# Reading an antibody interface with acylphosphatase

The starting design is an antibody Fv that sits along a strand of its target, an acylphosphatase from an unclassified Candidatus Margulisiibacteriota bacterium.

Target: MSSVVVQKKIHVTGVVQGVGYRYFAYKNAHKFKIKGYARNMLDGSVLVVAQGEKAPVSNYISLLREGPVAASIDSVEIEDCPVEEYDRFSTY

Starting design: VH: QVQLVQSGGEVKKPGASVKVSCKASGYTFNDDEISWVRQAPGQGLEWMGWILPNSGKTKYAQKVQGRVSMTIDTHTSTANMELRSLRSDDTAVYYCAKGLHIYYSGGKPYRKDVWGQGTTVTVSS VL: DVVMTQSPLSLPVTLGQPASISCRSSQSLVYLSGIKLLSWFQQRPGQSPRRLIYKVSIRDSGVPDRFSGSGSGTDFTLKISRVEAEDVGVYYCMQRLRSIDTFGGGTKVEIK

Folding the sequences together gives this model.
Amino acid sequence: MSSVVVQKKIHVTGVVQGVGYRYFAYKNAHKFKIKGYARNMLDGSVLVVAQGEKAPVSNYISLLREGPVAASIDSVEIEDCPVEEYDRFSTY
Amino acid sequence: QVQLVQSGGEVKKPGASVKVSCKASGYTFNDDEISWVRQAPGQGLEWMGWILPNSGKTKYAQKVQGRVSMTIDTHTSTANMELRSLRSDDTAVYYCAKGLHIYYSGGKPYRKDVWGQGTTVTVSS
Amino acid sequence: DVVMTQSPLSLPVTLGQPASISCRSSQSLVYLSGIKLLSWFQQRPGQSPRRLIYKVSIRDSGVPDRFSGSGSGTDFTLKISRVEAEDVGVYYCMQRLRSIDTFGGGTKVEIK
Repeated sequence: MSSVVVQKKIHVTGVVQGVGYRYFAYKNAHKFKIKGYARNMLDGSVLVVAQGEKAPVSNYISLLREGPVAASIDSVEIEDCPVEEYDRFSTY
Repeated sequence: QVQLVQSGGEVKKPGASVKVSCKASGYTFNDDEISWVRQAPGQGLEWMGWILPNSGKTKYAQKVQGRVSMTIDTHTSTANMELRSLRSDDTAVYYCAKGLHIYYSGGKPYRKDVWGQGTTVTVSS
Repeated sequence: DVVMTQSPLSLPVTLGQPASISCRSSQSLVYLSGIKLLSWFQQRPGQSPRRLIYKVSIRDSGVPDRFSGSGSGTDFTLKISRVEAEDVGVYYCMQRLRSIDTFGGGTKVEIK
């Protein structure tokens, strides 16, 4: 497969803050070599920016749809975005 | 052809429990929620809760919290809803439904909602 | 929980005329992403419900284009541009916020 790097912006709503979601996103990002970040948003949602190879990013998003045990996911909205410079996956 | 086939109607006394089953036919459970919705005679729809077949994760309506249990049997492709400590105002048609929400864009194919035929539960002394 | 209030409760309509059904939520349904998890369901007499509209305005497959949904914030509307005899039934809005679903009380559409 192509080694094309893509970047996605993933908006996750539901009961997703205070439930270990950002750590879940961080842990699984490492497994798939994903760079970017996970951020708690003021409206109670989590924003995940995921940069990596196309197939790994797709697989990573599949895990984000499930989330950790304590989370309840209402929606996962995905946008393409321009590839930026990331050297790690951070939480905010 | 995707169908949800529910167990037959039941008559119960107050204080008893009821278990309504909902068997998937024509597919195996996927990542769509299974929701339980009831409708008392002449009344509107009332959401009772949902369960995720993959994880068994549930969410229940506050009104039935503590009296309801929803489970999945993956071997038989069956969702079950148990309601305990029945009262006369639990008399209703109970529906199971698959995919009431399409809650993300991209990646996941559109799937229409699928409803069971309904199960009448009558609670009378 | 979010309370969903529908109006009117009963809507007698002449065949071929438009119908408009209102649904109001007790809390805003809009996230920073812009997503709004608001759906409309139809229940014909003696039948199980079916979804007509999801995410405010997107019609389900096979739903006639005379049905349209709109709204934002707390106020949402289902419109039927020309009511047909098969449109008789009860219409419900349903929202999801923080993993909890709530139906509106329903609007009965009938031919006068």

Numbering runs sequentially along each chain, not by an antibody scheme. The heavy-chain loop CDR-H3 pairs backbone to backbone with target V76 and reaches helix residue R65, while CDR-H2 meets A71 and S72. On the light chain, CDR-L3 gathers around target D74, CDR-L2 forms a salt bridge with E77, and CDR-L1 covers H11, T13 and D43.

All structures and binding changes here come from a model's predictions, not from measurements. Each mutant is built on the reference, the best design so far, and its substitutions carry forward only if it becomes the new reference.

## 1. CDR-H3, CDR-L1 and CDR-L3

Q: Heavy-chain Y103 packs on target D74 and S75 and pairs with V76. Light-chain Y31 touches T13, D43 and S45, and light-chain S99 hydrogen-bonds to D74. Say what Y to D at position 103, Y to I at 31 and S to L at 99 do to the interaction.

A: They greatly loosen the predicted interaction, leaving no reliable pose. An aspartate near target D74 may be repelled, though no substitution is isolated.

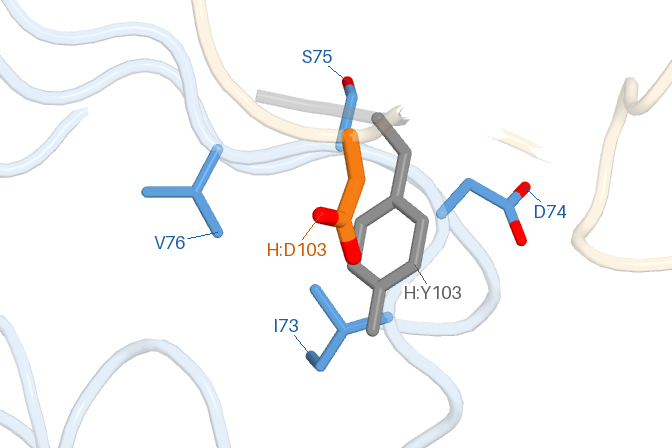
Heavy-chain Y to D at position 103, overlaid on the reference pose near target I73 to V76, with old side chains gray, new ones orange and target residues blue. Throughout, dashed lines are the polar contacts of just the one model drawn; the text goes by what most predictions agree on, which may be fewer bonds.

## 2. CDR-H3

Q: Heavy-chain L100 has no stable target contact. Does the mutant with L to D at position 100 bind less well than the reference?

A: No, it is predicted to bind about as well, and the reference stays. The aspartate also makes no lasting contact, and gains and losses elsewhere may cancel.

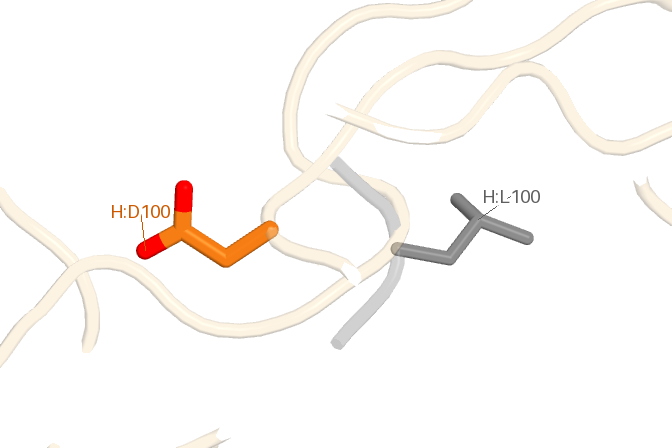
Heavy-chain L to D at position 100, with the old binder overlaid on the new pose and no target residue nearby.

## 3. CDR-H3

Q: Heavy-chain Y104 rests on target R65, and heavy-chain S105 pairs with V76. Would you kindly say whether Y to E at position 104 with S to L at 105 binds more tightly or more loosely?

A: More loosely, the model predicts. Glutamate might seem to suit R65, but without a dependable pose, contacts cannot explain the result.

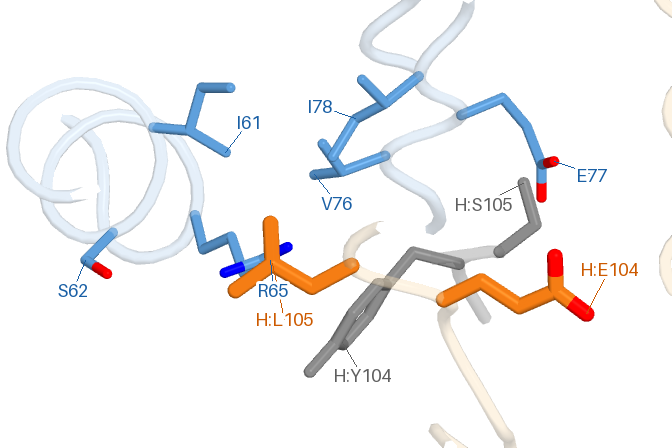
Heavy-chain Y to E at position 104 and S to L at 105, overlaid on the reference pose near target R65 and V76 to I78.

## 4. CDR-H2, CDR-L1 and CDR-L3

Q: Heavy-chain K57 hydrogen-bonds to target A71's backbone, light-chain L37 packs on D74 and S75, and light-chain S99 bonds to D74. What happens to binding with K to V at position 57, L to Y at 37 and S to H at 99?

A: It likely falls sharply, and the model settles on no pose. Larger side chains may crowd target D74.

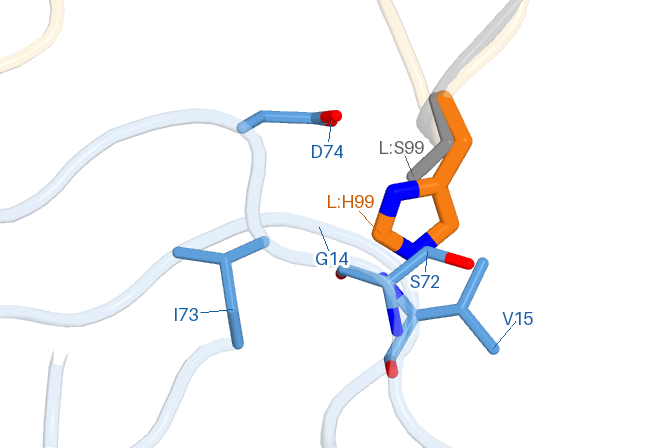
Light-chain S to H at position 99, overlaid on the reference pose near target V15 and S72 to D74.

## 5. CDR-H3 and CDR-L1

Q: Heavy-chain Y104 lies against target R65, which heavy-chain K108 only grazes. Light-chain L32 touches M41 and D43. With Y to M at position 104, K to Y at 108 and L to Y at 32, would the binder hold more firmly?

A: No, less firmly, by prediction. Heavy-chain M104 adds contact with target V76 and light-chain Y32 reaches H11, so the contacts offer no clear explanation.

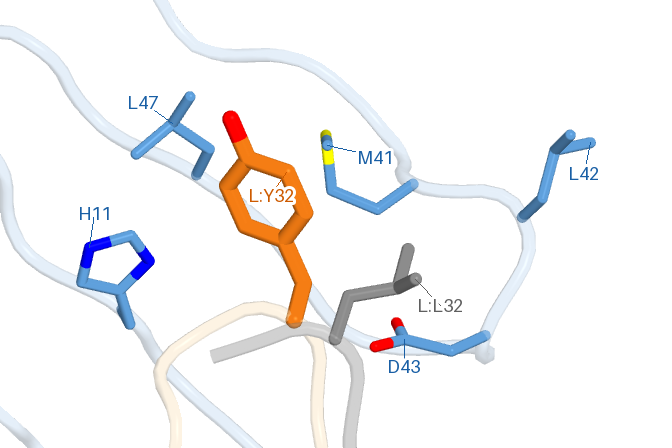
Light-chain L to Y at position 32, near target H11, M41 and D43.

## 6. CDR-L1 and CDR-L3

Q: Light-chain L32 packs on target M41 and D43, and light-chain S99 bonds to D74 through both backbone and side chain. Say what L to G at position 32 and S to G at 99 do.

A: They tighten the predicted interaction, making this the new reference. Light-chain G99 keeps the backbone bond, while G32 only brushes the target. The pose shifts, bringing heavy-chain L52 and N54 onto target E66. Shedding side chains may allow this reseating, though neither glycine is tested alone.

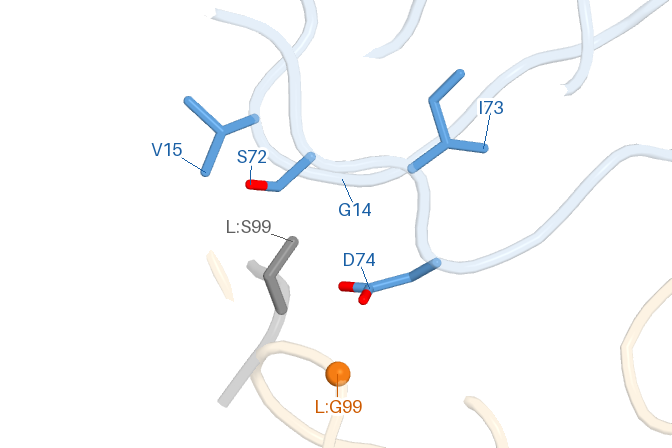
Light-chain S to G at position 99, near target V15 and S72 to D74.

## 7. CDR-H3 and CDR-L1

Q: In this pose, heavy-chain H101 packs on target S75 and pairs with V76, while light-chain G32 skims D43 and G44. Does H to V at position 101 with G to R at 32 bind less well?

A: Yes, far less well in the model. Heavy-chain V101 loses the backbone pairing, a plausible cause, and light-chain R32 forms no salt bridge with target D43.

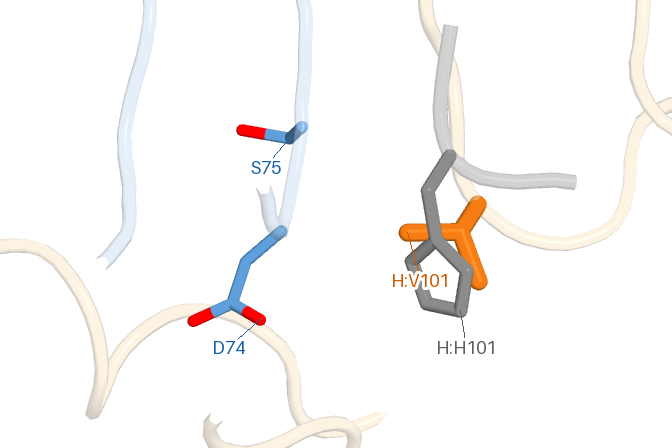
Heavy-chain H to V at position 101, near target D74 and S75.

## 8. CDR-H2, CDR-H3 and CDR-L3

Q: Heavy-chain S55 hydrogen-bonds to target E66, heavy-chain Y104 now packs on I78, and light-chain R98 grazes D74. Could you say whether S to N at position 55, Y to R at 104 and R to K at 98 tighten or loosen binding?

A: They are predicted to loosen it greatly. Heavy-chain N55 still bonds to target E66 and light-chain K98 gains a backbone bond to D74. Heavy-chain R104, however, sits beside target R65, suggesting repulsion between positive charges.

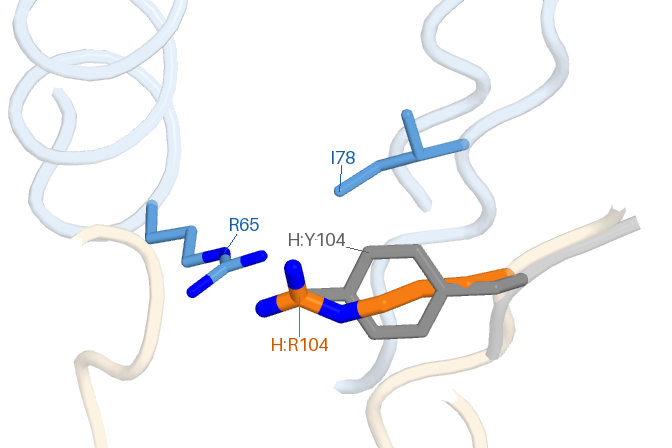
Heavy-chain Y to R at position 104, near target R65 and I78.

## 9. CDR-H2 and CDR-L1

Q: Heavy-chain L52 packs on target E66, heavy-chain P53 brushes it, and light-chain I35 rests on T13. What happens with L to A at position 52, P to R at 53 and I to H at 35?

A: Binding likely drops steeply. Light-chain H35 leaves target T13, and heavy-chain H101 loses its pairing with V76. Replacing the rigid proline may also reshape CDR-H2.

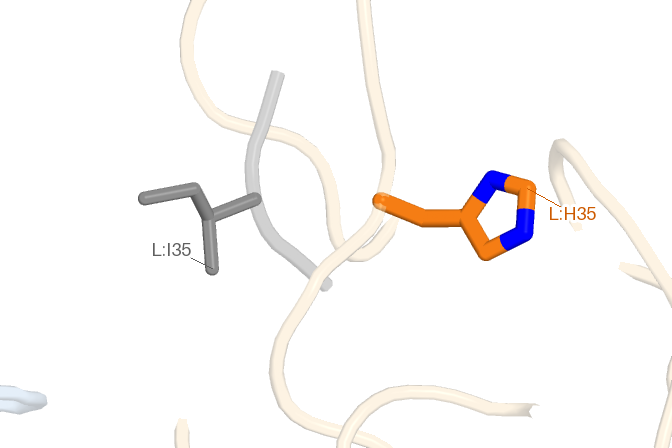
Light-chain I to H at position 35, with the old binder overlaid on the new pose and no target residue nearby.

## 10. CDR-L1

Q: Light-chain Y31 now packs on target V15, and light-chain L37 on D74 and S75. Would Y to K at position 31 and L to F at 37 give a firmer hold?

A: No, the modelled hold is weaker. Light-chain K31 makes only glancing contact, and F37 trades target S75 for T13. Lysine probably covers the nonpolar V15 less well than a ring does.

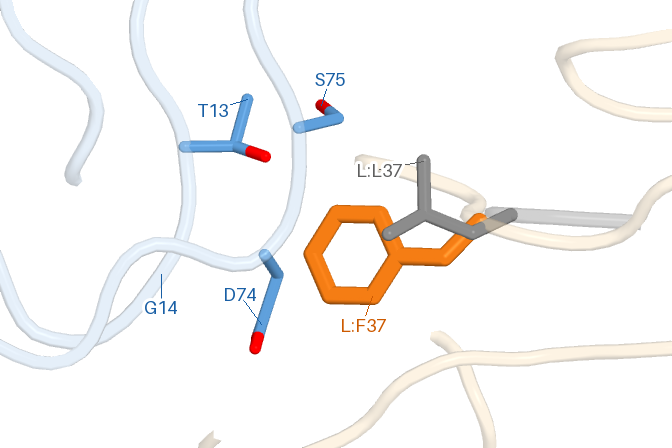
Light-chain L to F at position 37, near target T13, G14, D74 and S75.

## 11. CDR-H3

Q: Heavy-chain H101 lies on target S75 and pairs with V76. Say what H to I at position 101 does on its own.

A: It loosens the predicted interaction. Isoleucine packs on target D74, but the pairing disappears, as with valine. Histidine's shape seems to help align the backbones.

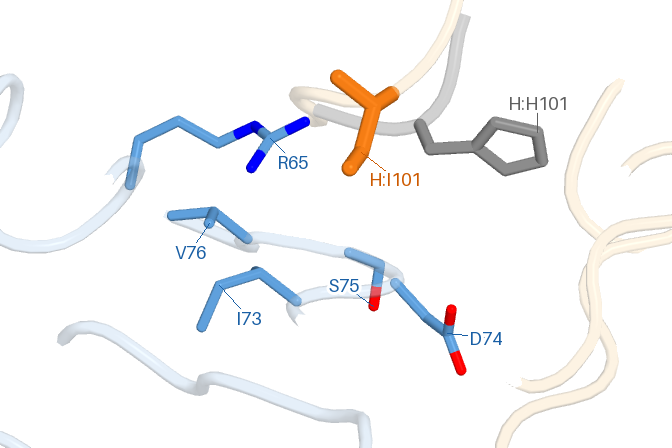
Heavy-chain H to I at position 101, near target R65 and I73 to V76.

## 12. CDR-H2, CDR-H3 and CDR-L1

Q: Heavy-chain N54 bonds to target E66 through its backbone, heavy-chain H101 pairs with V76, and light-chain G32 skims D43. Does N to F at position 54, with H to N at 101 and G to N at 32, bind less well?

A: Yes, predicted binding is much weaker. Heavy-chain F54 leaves target E66 for S62 and L63, and both new asparagines make only faint contact. Losing the E66 and V76 anchors together probably matters.

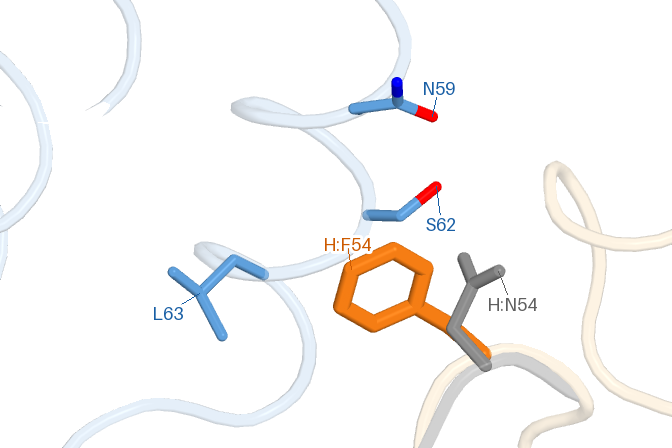
Heavy-chain N to F at position 54, with the old binder overlaid on the new pose, near target N59, S62 and L63.

## 13. CDR-H3

Q: Heavy-chain S105 now pairs with the backbone of target I78. Would you kindly say whether S to R at position 105 binds more tightly or more loosely?

A: More tightly, by prediction, and it becomes the reference. Arginine keeps the pairing, forms a salt bridge with target E77 and packs on E79. Its long, positive side chain appears well matched to this acidic stretch.

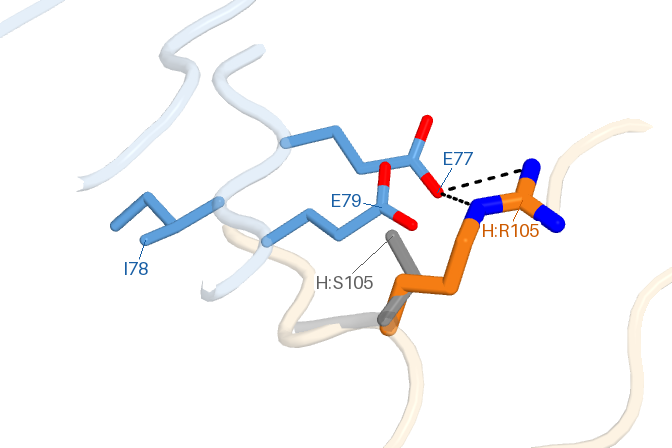
Heavy-chain S to R at position 105, near target E77, I78 and E79.

## 14. CDR-H2

Q: Heavy-chain L52 rests against target E66. What happens to binding with L to N at position 52?

A: It likely goes down. Asparagine scarcely meets target E66, and heavy-chain N54 lets go of it too. A larger packing surface may be needed to steady this loop on the helix.

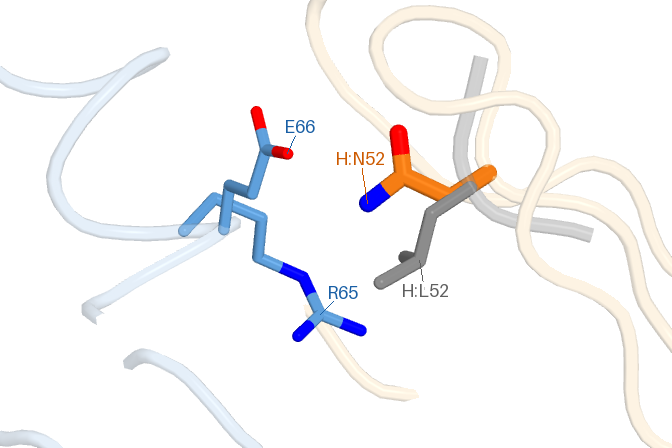
Heavy-chain L to N at position 52, near target R65 and E66.

## 15. CDR-H3

Q: Heavy-chain Y103 packs on target S75 and E77 and pairs with V76 and I78. Heavy-chain R105 bridges to E77. Would Y to D at position 103 and R to I at 105 give a firmer hold?

A: No, a far weaker one is predicted. Both positions lose their backbone pairing, the salt bridge goes and the pose shifts. Removing a positive charge and adding a negative one probably suits this acidic strand poorly.

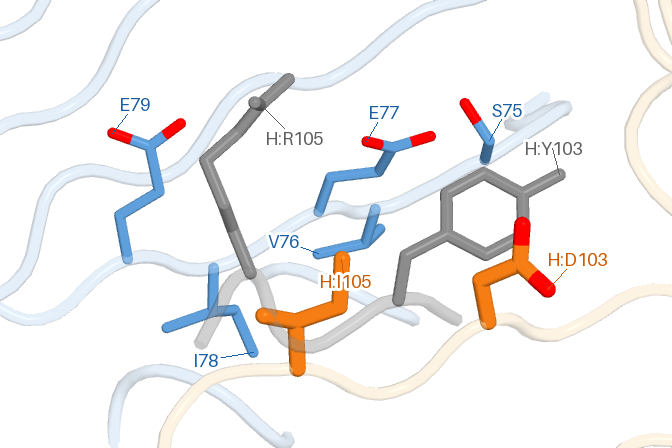
Heavy-chain Y to D at position 103 and R to I at 105, near target S75 to E79.

## 16. CDR-H2, CDR-H3 and CDR-L3

Q: Heavy-chain L52 touches target E66, heavy-chain H101 pairs with V76, and light-chain R96 packs on D74 and bonds to its backbone. Say what L to A at position 52, H to N at 101 and R to Q at 96 do.

A: They greatly loosen the modelled interaction, and no trustworthy pose emerges. Several anchors may fail at once.

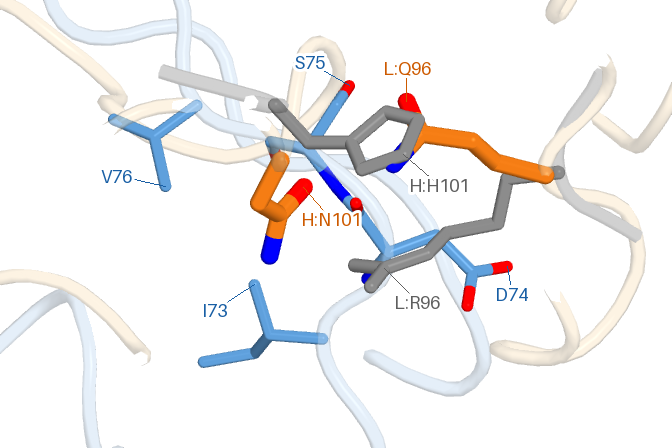
Heavy-chain H to N at position 101 and light-chain R to Q at 96, overlaid on the reference pose near target I73 to V76.

## 17. CDR-H2

Q: Heavy-chain S55 hydrogen-bonds to target E66. Does the mutant with S to T at position 55 bind less well?

A: Yes, the model predicts so. Threonine packs on target E66 without the hydrogen bond, while heavy-chain L52 loses its packing there and N54 its backbone bond. The extra methyl group may nudge the loop aside.

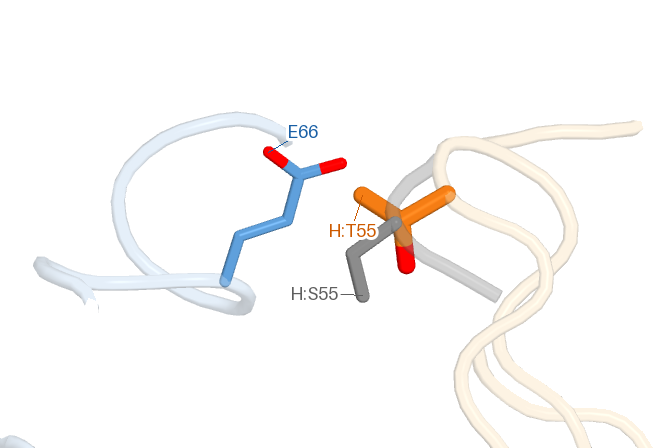
Heavy-chain S to T at position 55, beside target E66.

## 18. CDR-H2 and CDR-L3

Q: Heavy-chain L52 packs on target E66, heavy-chain S55 bonds to it, and light-chain R98 grazes D74. Could you say whether L to Y at position 52, S to N at 55 and R to Y at 98 tighten or loosen binding?

A: They tighten predicted binding, and all are kept. Heavy-chain Y52 packs on target R65 and E66 and bonds to E66's backbone. Heavy-chain N55 only brushes E66, but N54 hydrogen-bonds to it through its side chain. Light-chain Y98 covers target V15 and makes a backbone bond to D74. The broad rings plausibly help, though no substitution is isolated.

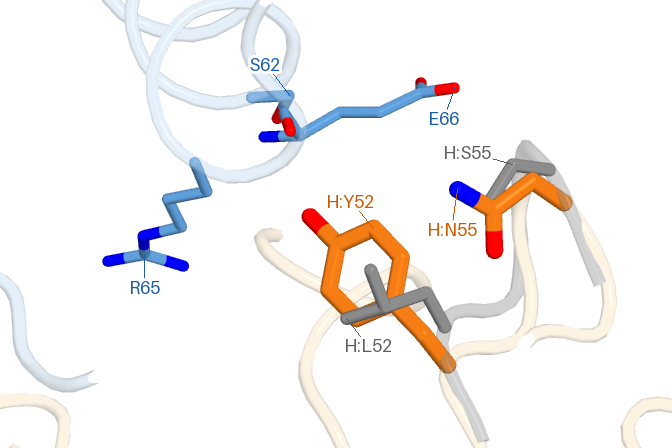
Heavy-chain L to Y at position 52 and S to N at 55, near target S62, R65 and E66.

## What this target wants

This last mutant is the best overall, predicted to bind far better than the start, with a confidently modelled interface. It carries heavy-chain Y52, N55 and R105 and light-chain G32, Y98 and G99.

Final design: VH: QVQLVQSGGEVKKPGASVKVSCKASGYTFNDDEISWVRQAPGQGLEWMGWIYPNNGKTKYAQKVQGRVSMTIDTHTSTANMELRSLRSDDTAVYYCAKGLHIYYRGGKPYRKDVWGQGTTVTVSS VL: DVVMTQSPLSLPVTLGQPASISCRSSQSLVYGSGIKLLSWFQQRPGQSPRRLIYKVSIRDSGVPDRFSGSGSGTDFTLKISRVEAEDVGVYYCMQRLYGIDTFGGGTKVEIK

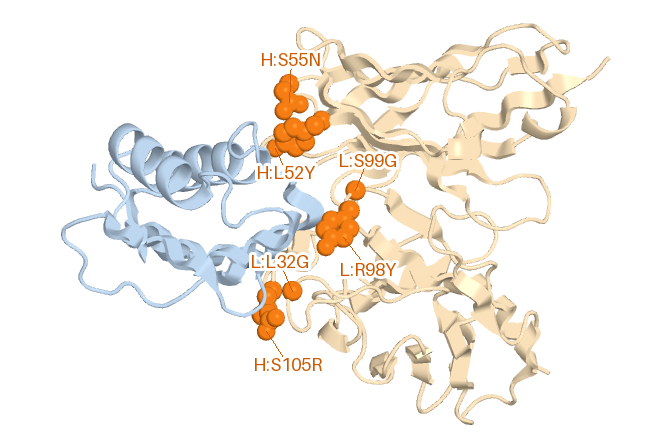
The final complex, with the target pale blue, the binder pale orange and side chains that differ from the start as orange spheres.

The predictions favor backbone pairing with target V76 and I78, carried by heavy-chain H101, Y103 and R105, with the ring of Y104 on I78. Target E77 suits positive partners, supplied by heavy-chain R105 and light-chain K55. On the helix, the favored arrangement is a large ring at heavy-chain 52, a hydrogen-bond donor at 54 for target E66, and heavy-chain D32 opposite R65.

On the light chain, the predictions favor R96 and L37 against target D74, tyrosines at 31 and 98 over T13 to V15, and glycines at 32 and 99, although these preferences come from combined substitutions.

They argue against replacing heavy-chain H101, or putting asparagine at heavy-chain 52 or threonine at 55. Less certainly, they also disfavor negative charge facing the acidic strand, positive charge beside target R65, and bulk at light-chain 99.